# Designing a nanobody against a DUF930 protein

The target is a DUF930 domain-containing protein from Hyphomicrobiales.

Target sequence: MIALSLLAPSLVPRSFADDARTRASLQRLDLQMRLEQVCDLEAMERIGHETSLYRPDRAKSDVISHPKHLGDILSASGAAFRSGGRWYALSFICKASADHLKVLTFDYRIGDVIPEAKWTDYGLWR

Starting nanobody, numbered sequentially along the chain: EVQLVESGGGVVQPGGSLRLSCVASRIDLSKYINAWYRQTPGNQRDWLATIDKDGDTIYADSVKGRFTVSRDNAKNTVYLQMNSLRPEDTALYYCRDLDNDYWGQGTLVTVSS

Structure prediction before any mutation:
């Protein structure tokens, strides 16, 4: 029990193969687009690990409103994520490393389900 | 140890103003990104405003136009000027160093008629 709790949450990376492929993909983006991508990836990971209610398979910071950039910080008050075929409103504040490859802090709030009637206007899909 | 200490909270009427201060010790705030948060009972802390190393700022939509974050590097102090206060601004207000993840203890703001 003690060894499992110390090793599993802090030492297990989020898929070694995906991390290397993910880093290569992020490195091809300019820094501004990279910040959005790394923060969207963190949103999916954090939501999926911190509650059993959701299994996010998509996240977008630019949905209900445009995110705001300030250096290494992304503020997304109009983001959304998809889980179980539904989109949910999401807000977050995300700080990344200077190269925008690693998330250093991430705070989020899950909002209400986004009605299907609004999906087309928000650029969302099933 | 590193300490962030908020002050300036109190009781004000709707439409009033308050200026919160966050004084740091054993850390130079000018080298880092500083932010203000608030928390109501039973809820998570909400981000309000951030000021970066160059003095550039961003705000949560709920406070934009009413709140202003600033920093005085000589006093190692970050401020939150709060204007046009509303009852829903009643909360415990925290400053945070985003780079090193230090928090203050909070200062209470009560907006009531």
């Amino acid at each position: 029990m003690i060894a499992l709790s110390l090793l599993a949450p802090s030492l297990v990376p989020r898929s070694f193969a995906d991390d290397a492929r993910t880093r290569a993909s992020l490195q091809r983006l300019d820094l501004q687009m990279r910040l959005e991508q790394v923060c969207d990836l963190e949103a999916m990971e954090r939501i999926g690990h911190e509650t059993s209610l959701y299994r996010p398979d998509r996240a977008k910071s630019d949905v209900i409103s445009h995110p705001k950039h300030l250096g290494d910080i992304l503020s997304a008050s109009g983001a959304a994520f998809r889980s179980g075929g539904r989109w949910y409103a999401l807000s977050f504040i995300c700080k990344a490393s200077a190269d925008h490859l690693k998330v250093l802090t991430f705070d989020y709030r899950i909002g209400d389900v986004i009605p299907e009637a609004k999906w087309t206007d928000y650029g969302l899909w099933r | 140890e590193v300490q962030l200490v908020e002050s300036g909270g109190g009781v004000v009427q709707p439409g009033g103003s308050l200026r919160l201060s966050c004084v740091a010790s054993r850390i130079d705030l000018s080298k880092y990104i500083n932010a203000w948060y608030r928390q109501t009972p039973g809820n998570q802390r909400d981000w309000l405003a951030t000021i970066d190393k160059d003095g550039d700022t961003i705000y949560a939509d709920s406070v934009k136009g009413r709140f202003t974050v600033s920093r005085d590097n000589a006093k190692n102090t970050v401020y939150l000027q709060m204007n046009s206060l509303r009852p829903e601004d009643t909360a415990l207000y925290y400053c945070r160093d985003l780079d090193n993840d230090y928090w203050g203890q909070g200062t209470l703001v009560t907006v009531s008629s």

All structures and changes in binding here come from computation, and none from measurement.

## The CDR3 and CDR1 loops

What is the verdict on mutating the nanobody's Asp99 to Gln? Unfavourable, with weaker predicted binding. Asp99, in CDR3, forms a salt bridge with the target's Lys95, and with Gln there the complex cannot be modelled confidently. Gln is polar but neutral, so the missing charge is a likely cause. The starting sequence remains the working design.

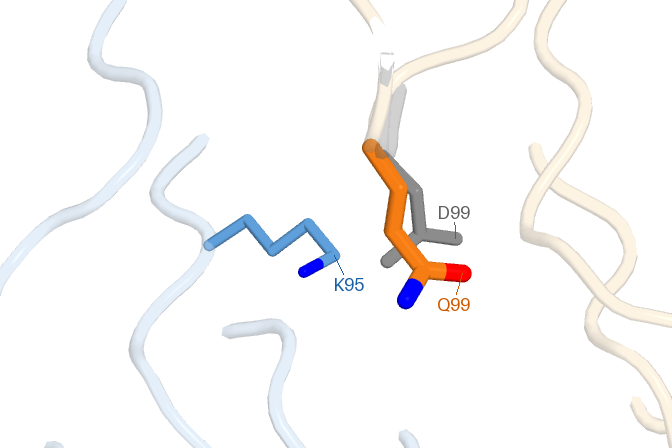
Asp99 to Gln laid onto the earlier pose, with the old side chain gray, the new one orange and the target's Lys95 blue. In every panel, a dashed line is a polar contact in that particular model; the text goes by what most predictions agree on, which may be fewer bonds.

How does Leu98 to Arg, next door in CDR3, stack up against the working design? Far behind it in predicted binding. Leu98 only grazes the target's Ile73, Lys95 and Thr105, and the Arg design finds no reliable pose. A positive charge so near Lys95 probably brings repulsion. Leu stays.

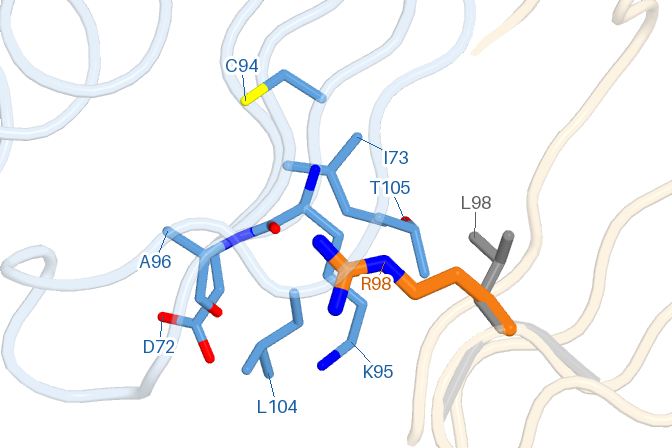
Leu98 to Arg on the earlier pose, near the target's Ile73, Lys95 and Thr105.

Suppose someone claims that Ile33 to Ser, in CDR1, makes a better binder. Do you agree? The prediction does, by a wide margin. Ile33 rests against the target's Ile73 and Lys95, whereas Ser hardly reaches them. Elsewhere, the nanobody's Tyr37 now packs against the target's Asp107, and the target's Thr105 gains a hydrogen bond from the Leu98 backbone and packing from Asp101. The nanobody's Trp47 and Asp61 lose contact with the target's Ser75 and Ser77, respectively. Removing bulk may let CDR3 settle more closely. This becomes the working design.

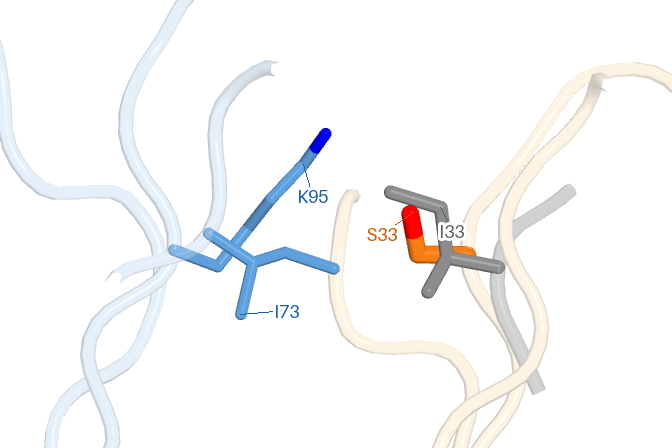
Ile33 to Ser, with the target's Ile73 and Lys95.

## Between CDR2 and CDR3

Where does Ile58 to Phe belong: stronger binder, weaker binder or no change? Weaker, and the predicted drop is large. Ile58, in CDR2, lies against the target's Lys68 and Leu70, while the Phe design has no dependable pose. Both side chains are hydrophobic, so the broad, rigid ring may simply be the wrong shape. Ile is kept.

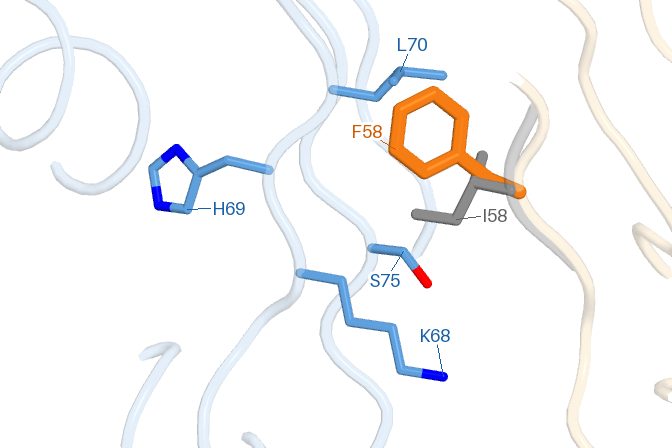
Ile58 to Phe on the earlier pose, near the target's Lys68, His69, Leu70 and Ser75.

Would you expect Asp99 to Ile to loosen the nanobody's hold? Yes, it is predicted to loosen it greatly. In the working design, Asp99 both packs against the target's Lys95 and pairs with its charge. The Ile design cannot be placed with confidence. A greasy side chain could touch the lysine's carbon chain but offers nothing to its charged tip, which may explain the loss. Asp stays.

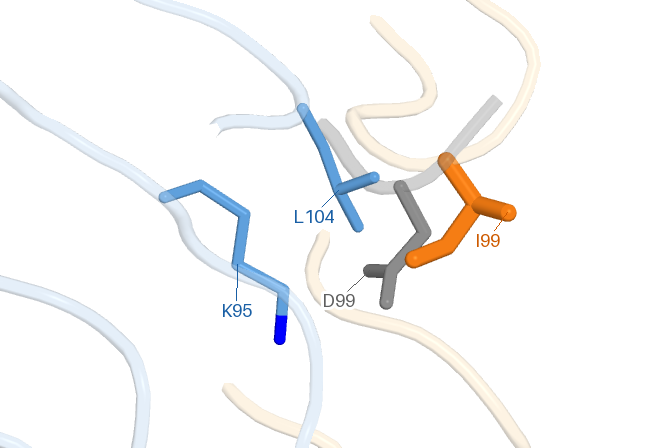
Asp99 to Ile on the earlier pose, beside the target's Lys95 and Leu104.

What should we make of Leu98 to Met? It is favourable: predicted binding improves. Like Leu, Met packs against the target's Lys95 and hydrogen bonds to Thr105 through its backbone. Around it, the nanobody's Ser33 gains a hydrogen bond to Lys95 and Trp47 regains the target's Ser75, while Asp99 keeps its salt bridge but loses its packing. Met is flexible and, unlike Arg, uncharged, so it may let its neighbours fit better. The working design now carries Ser33 and Met98.

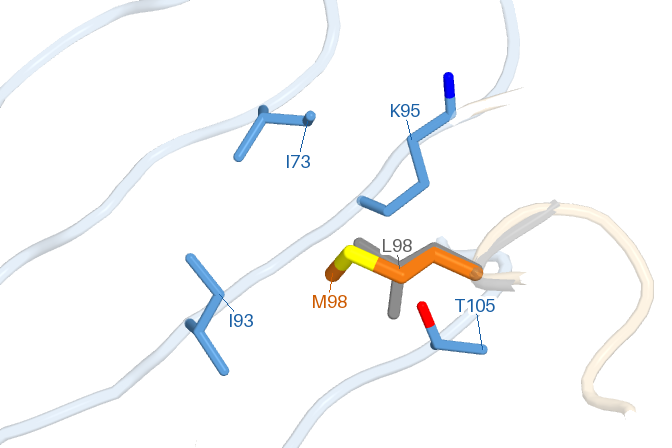
Leu98 to Met, with the target's Ile73, Ile93, Lys95 and Thr105.

## CDR2 at the target's Lys68 and Leu70

How does Ile58 to His compare with the working design? It falls far behind in the prediction. Ile's packing against the target's Lys68 and Leu70 gives way to a complex with no trustworthy arrangement. His is flat and polar, probably a poor match for the leucine, and it is not adopted.

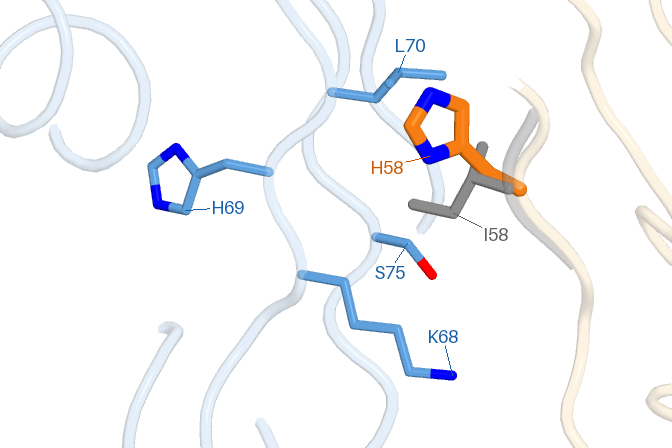
Ile58 to His on the earlier pose, near the target's Lys68, His69, Leu70 and Ser75.

Is it fair to say that Ile58 to Thr makes a better binder? No, it is predicted to bind much worse, and no convincing pose emerges. Thr branches like Ile, but is shorter and carries a hydroxyl. Branching alone seems insufficient to cover the target's Leu70 and the carbon chain of Lys68. Ile stays.

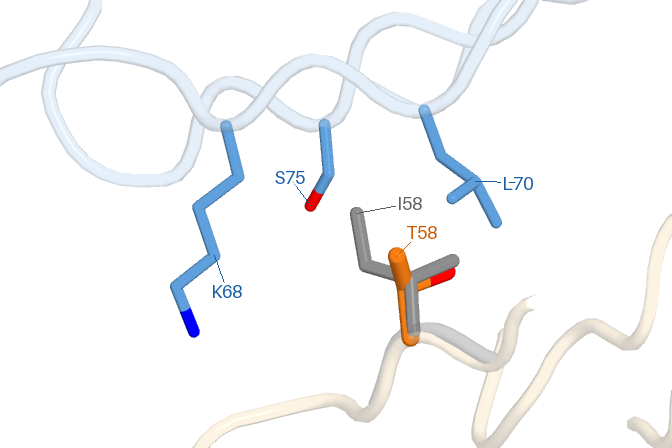
Ile58 to Thr on the earlier pose, near the target's Lys68, Leu70 and Ser75.

Is Asp52 to Asn, also in CDR2, stronger, weaker or unchanged? Essentially unchanged, as modelled. Both residues sit against the target's Leu70, so this contact appears not to need a charge. The nanobody's Ser33 loses its hydrogen bond to the target's Lys95 at no evident cost. The working design keeps Asp.

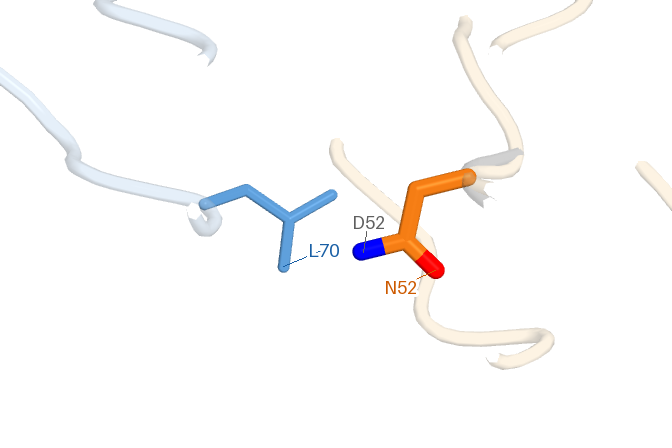
Asp52 to Asn, with the target's Leu70.

## Across the three loops

Should Ser33 to Gly loosen the grip? Yes, the predicted hold weakens. Ser hydrogen bonds to the target's Lys95, while Gly makes no lasting contact. That bond may not be the whole story, since the Asn52 design loses it harmlessly; Gly could also make CDR1 too flexible. Ser is retained.

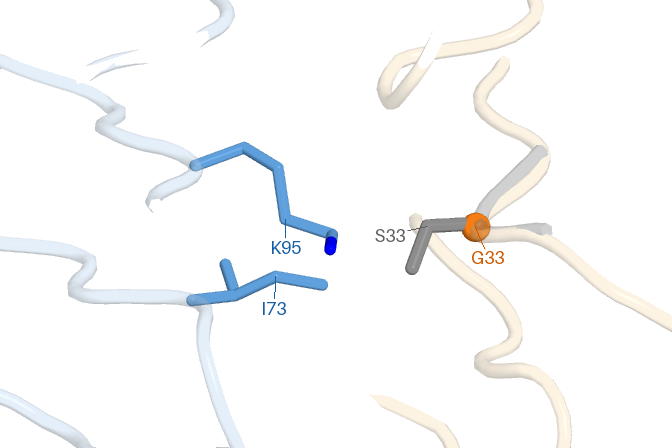
Ser33 to Gly, with the target's Ile73 and Lys95.

What is the verdict on Ile58 to Val? Unfavourable, with weaker computed binding. Val still packs against the target's Lys68 and Leu70. However, the nanobody's Thr50 loses the target's Ile73, and its Asp61 trades a salt bridge with Lys68 for a hydrogen bond to the target's Ser77. Val's resemblance to Ile may be why it costs less than Phe, His or Thr, yet one missing carbon seems enough to shift the fit. Ile remains.

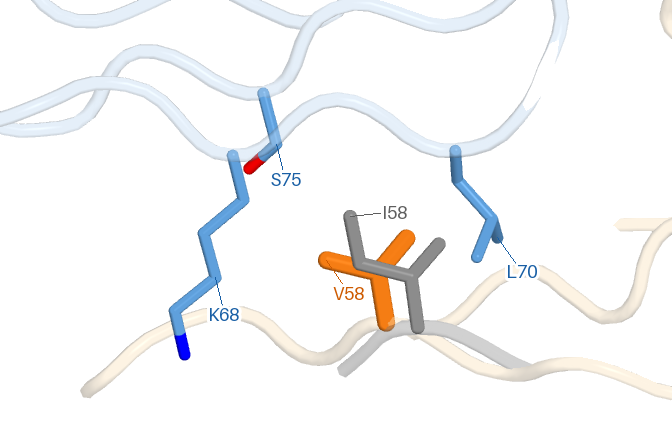
Ile58 to Val, with the target's Lys68, Leu70 and Ser75.

Where does Arg96 to Asn, in CDR3, stand against the working design? Behind it in predicted binding. Arg96 lies along the target's Thr105 and forms a salt bridge with its Asp107. The shorter, neutral Asn only brushes Thr105, and the nanobody's Asp101 loses that residue too. New contacts, from Tyr37 to the target's Ile93 and from the Gln44 backbone to its Arg109, apparently cannot compensate. Arg stays.

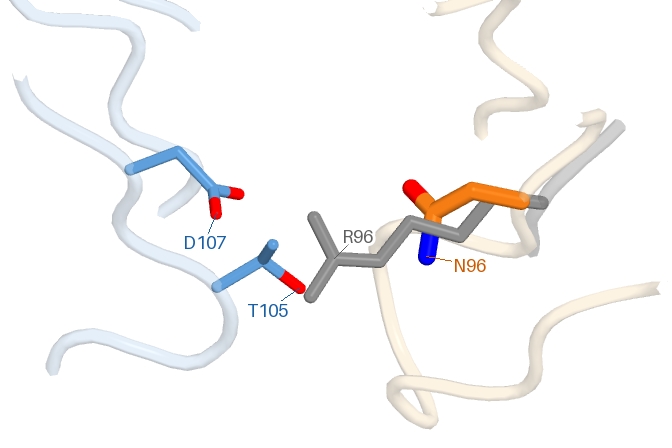
Arg96 to Asn, with the target's Thr105 and Asp107.

## Along the CDR2 strand

Would you agree that Ile58 to Tyr makes a better binder? The prediction disagrees: it binds far worse. Where Ile fits against the target's Lys68 and Leu70, Tyr yields no credible pose. As with Phe and His, a ring seems ill suited to this spot, and the design is set aside.

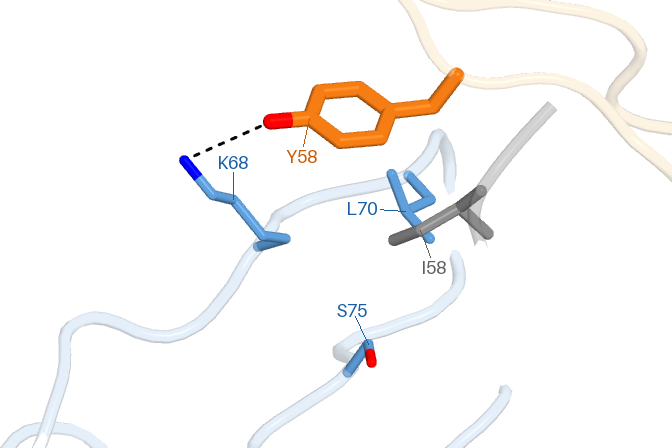
Ile58 to Tyr on the earlier pose, near the target's Lys68, Leu70 and Ser75.

Which bin takes Tyr59 to Phe: stronger, weaker or no change? No change is predicted. Either ring only skims the target's Lys68, so the tyrosine's hydroxyl probably contributes little to this interface. The working design keeps Tyr.

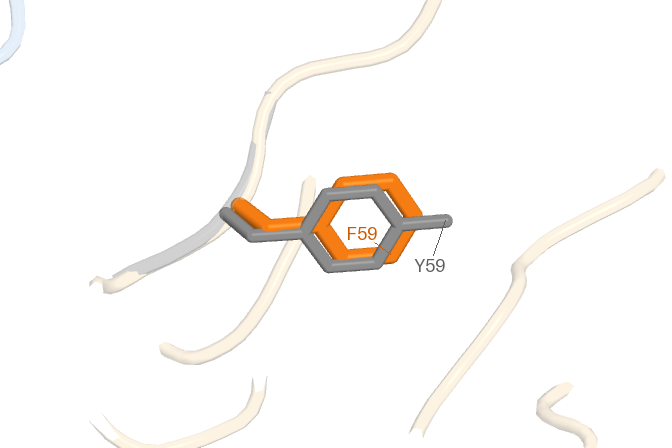
Tyr59 to Phe, with no target residue close enough to draw.

Do you expect Thr57 to Asn to loosen the hold? No, the modelled hold is about the same. Both small polar residues make only glancing contact with the target's Leu70, so there is presumably little to gain or lose. Thr stays.

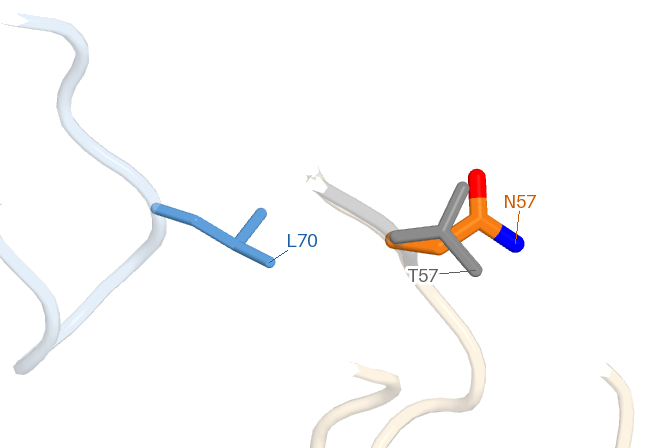
Thr57 to Asn, with the target's Leu70.

How should we judge Tyr59 to Trp? As neutral, with predicted binding about level. Tyr's faint contact with the target's Lys68 becomes a backbone hydrogen bond, and the nanobody's Lys64 no longer sits near that like charge. Both changes sound helpful, so the contacts do not explain the flat result. Tyr is kept.

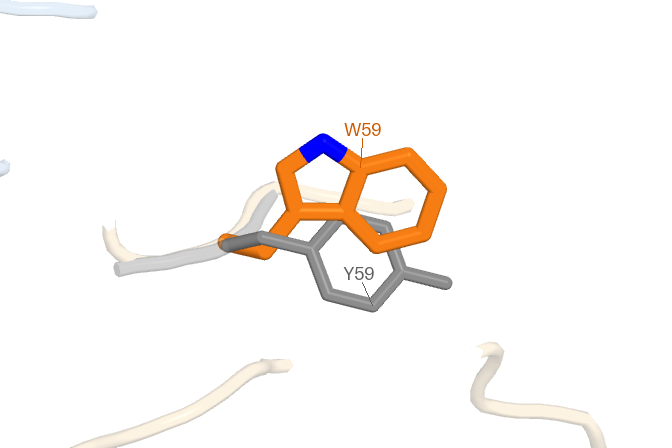
Tyr59 to Trp, with no target residue near enough to show.

## Around the target's Lys95

How does Ser33 to Trp measure up to the working design? It is predicted to trail far behind. Ser's hydrogen bond to the target's Lys95 is replaced by broad packing across Leu70, Gly71, Asp72, Ile73 and Lys95. The nanobody's Ile58 and Met98 also reach the target's Ile73, and Asp61 bonds to its Ser77, but Arg96 and Asp101 stop packing against its Thr105. Bulk at position 33 may prop CDR3 away, as Ile seems to do, and added contact need not mean a better fit. Ser stays.

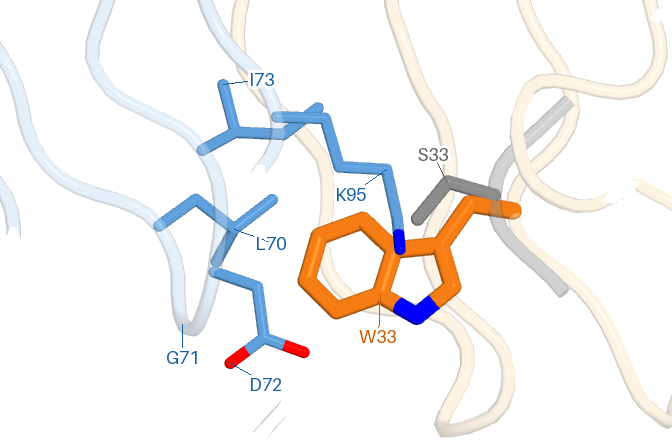
Ser33 to Trp, with the target's Leu70, Gly71, Asp72, Ile73 and Lys95.

Does the claim that Asp99 to Tyr improves binding hold up? No, predicted binding is much worse. Asp pairs with the target's Lys95, whereas the Tyr design cannot be positioned reliably. Like Gln and Ile, Tyr lacks the negative charge that this site appears to need. Asp remains.

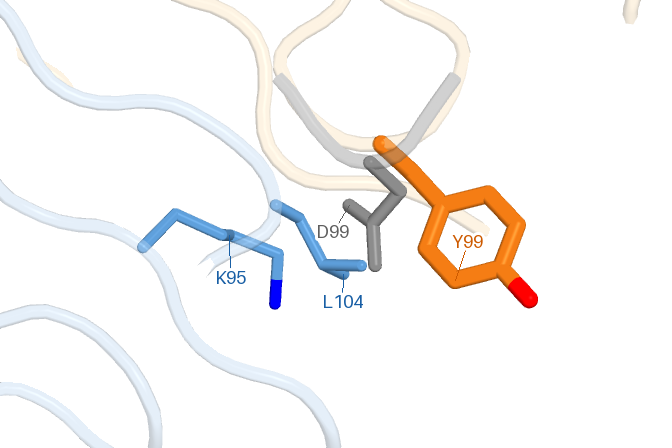
Asp99 to Tyr on the earlier pose, beside the target's Lys95 and Leu104.

## What the target wants from a binder

The best design carries Ile33 to Ser and Leu98 to Met. It is predicted to bind far better than the starting nanobody, with a confidently modelled interface.

Final sequence: EVQLVESGGGVVQPGGSLRLSCVASRIDLSKYSNAWYRQTPGNQRDWLATIDKDGDTIYADSVKGRFTVSRDNAKNTVYLQMNSLRPEDTALYYCRDMDNDYWGQGTLVTVSS

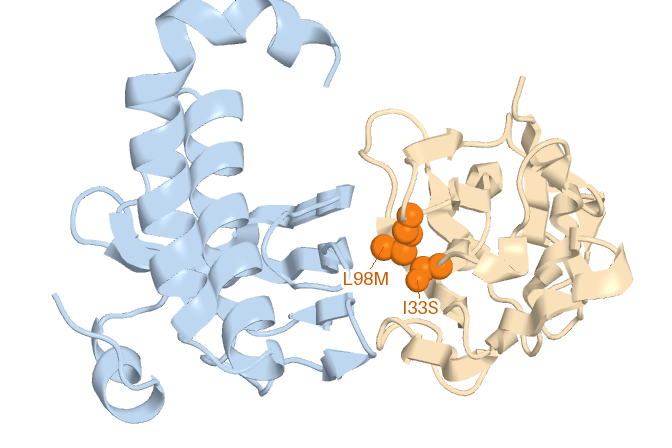
The final complex, with the target pale blue, the nanobody pale orange and the mutated side chains as orange spheres.

The predictions favour complementary charges on the target's strands: the nanobody's Asp99 against Lys95, and its Arg96 against Asp107. They prefer flexible, uncharged Met at position 98, small polar Ser at 33, and Ile at 58 against the target's Lys68 and Leu70. The conservative swaps at 52, 57 and 59 make little difference.

The framework also contributes in the model, though none of its positions is varied. Tyr37 meets the target's Asp107, Gln44 the backbone of its Tyr108, and Trp47 its Ser75 and Ile93, while Asp46 and Asp61 pair with its Arg109 and Lys68.

The predictions argue against removing the charge at 96 or 99, adding a positive charge at 98, placing bulk or Gly at 33, and putting a ring, a polar group or a shorter side chain at 58.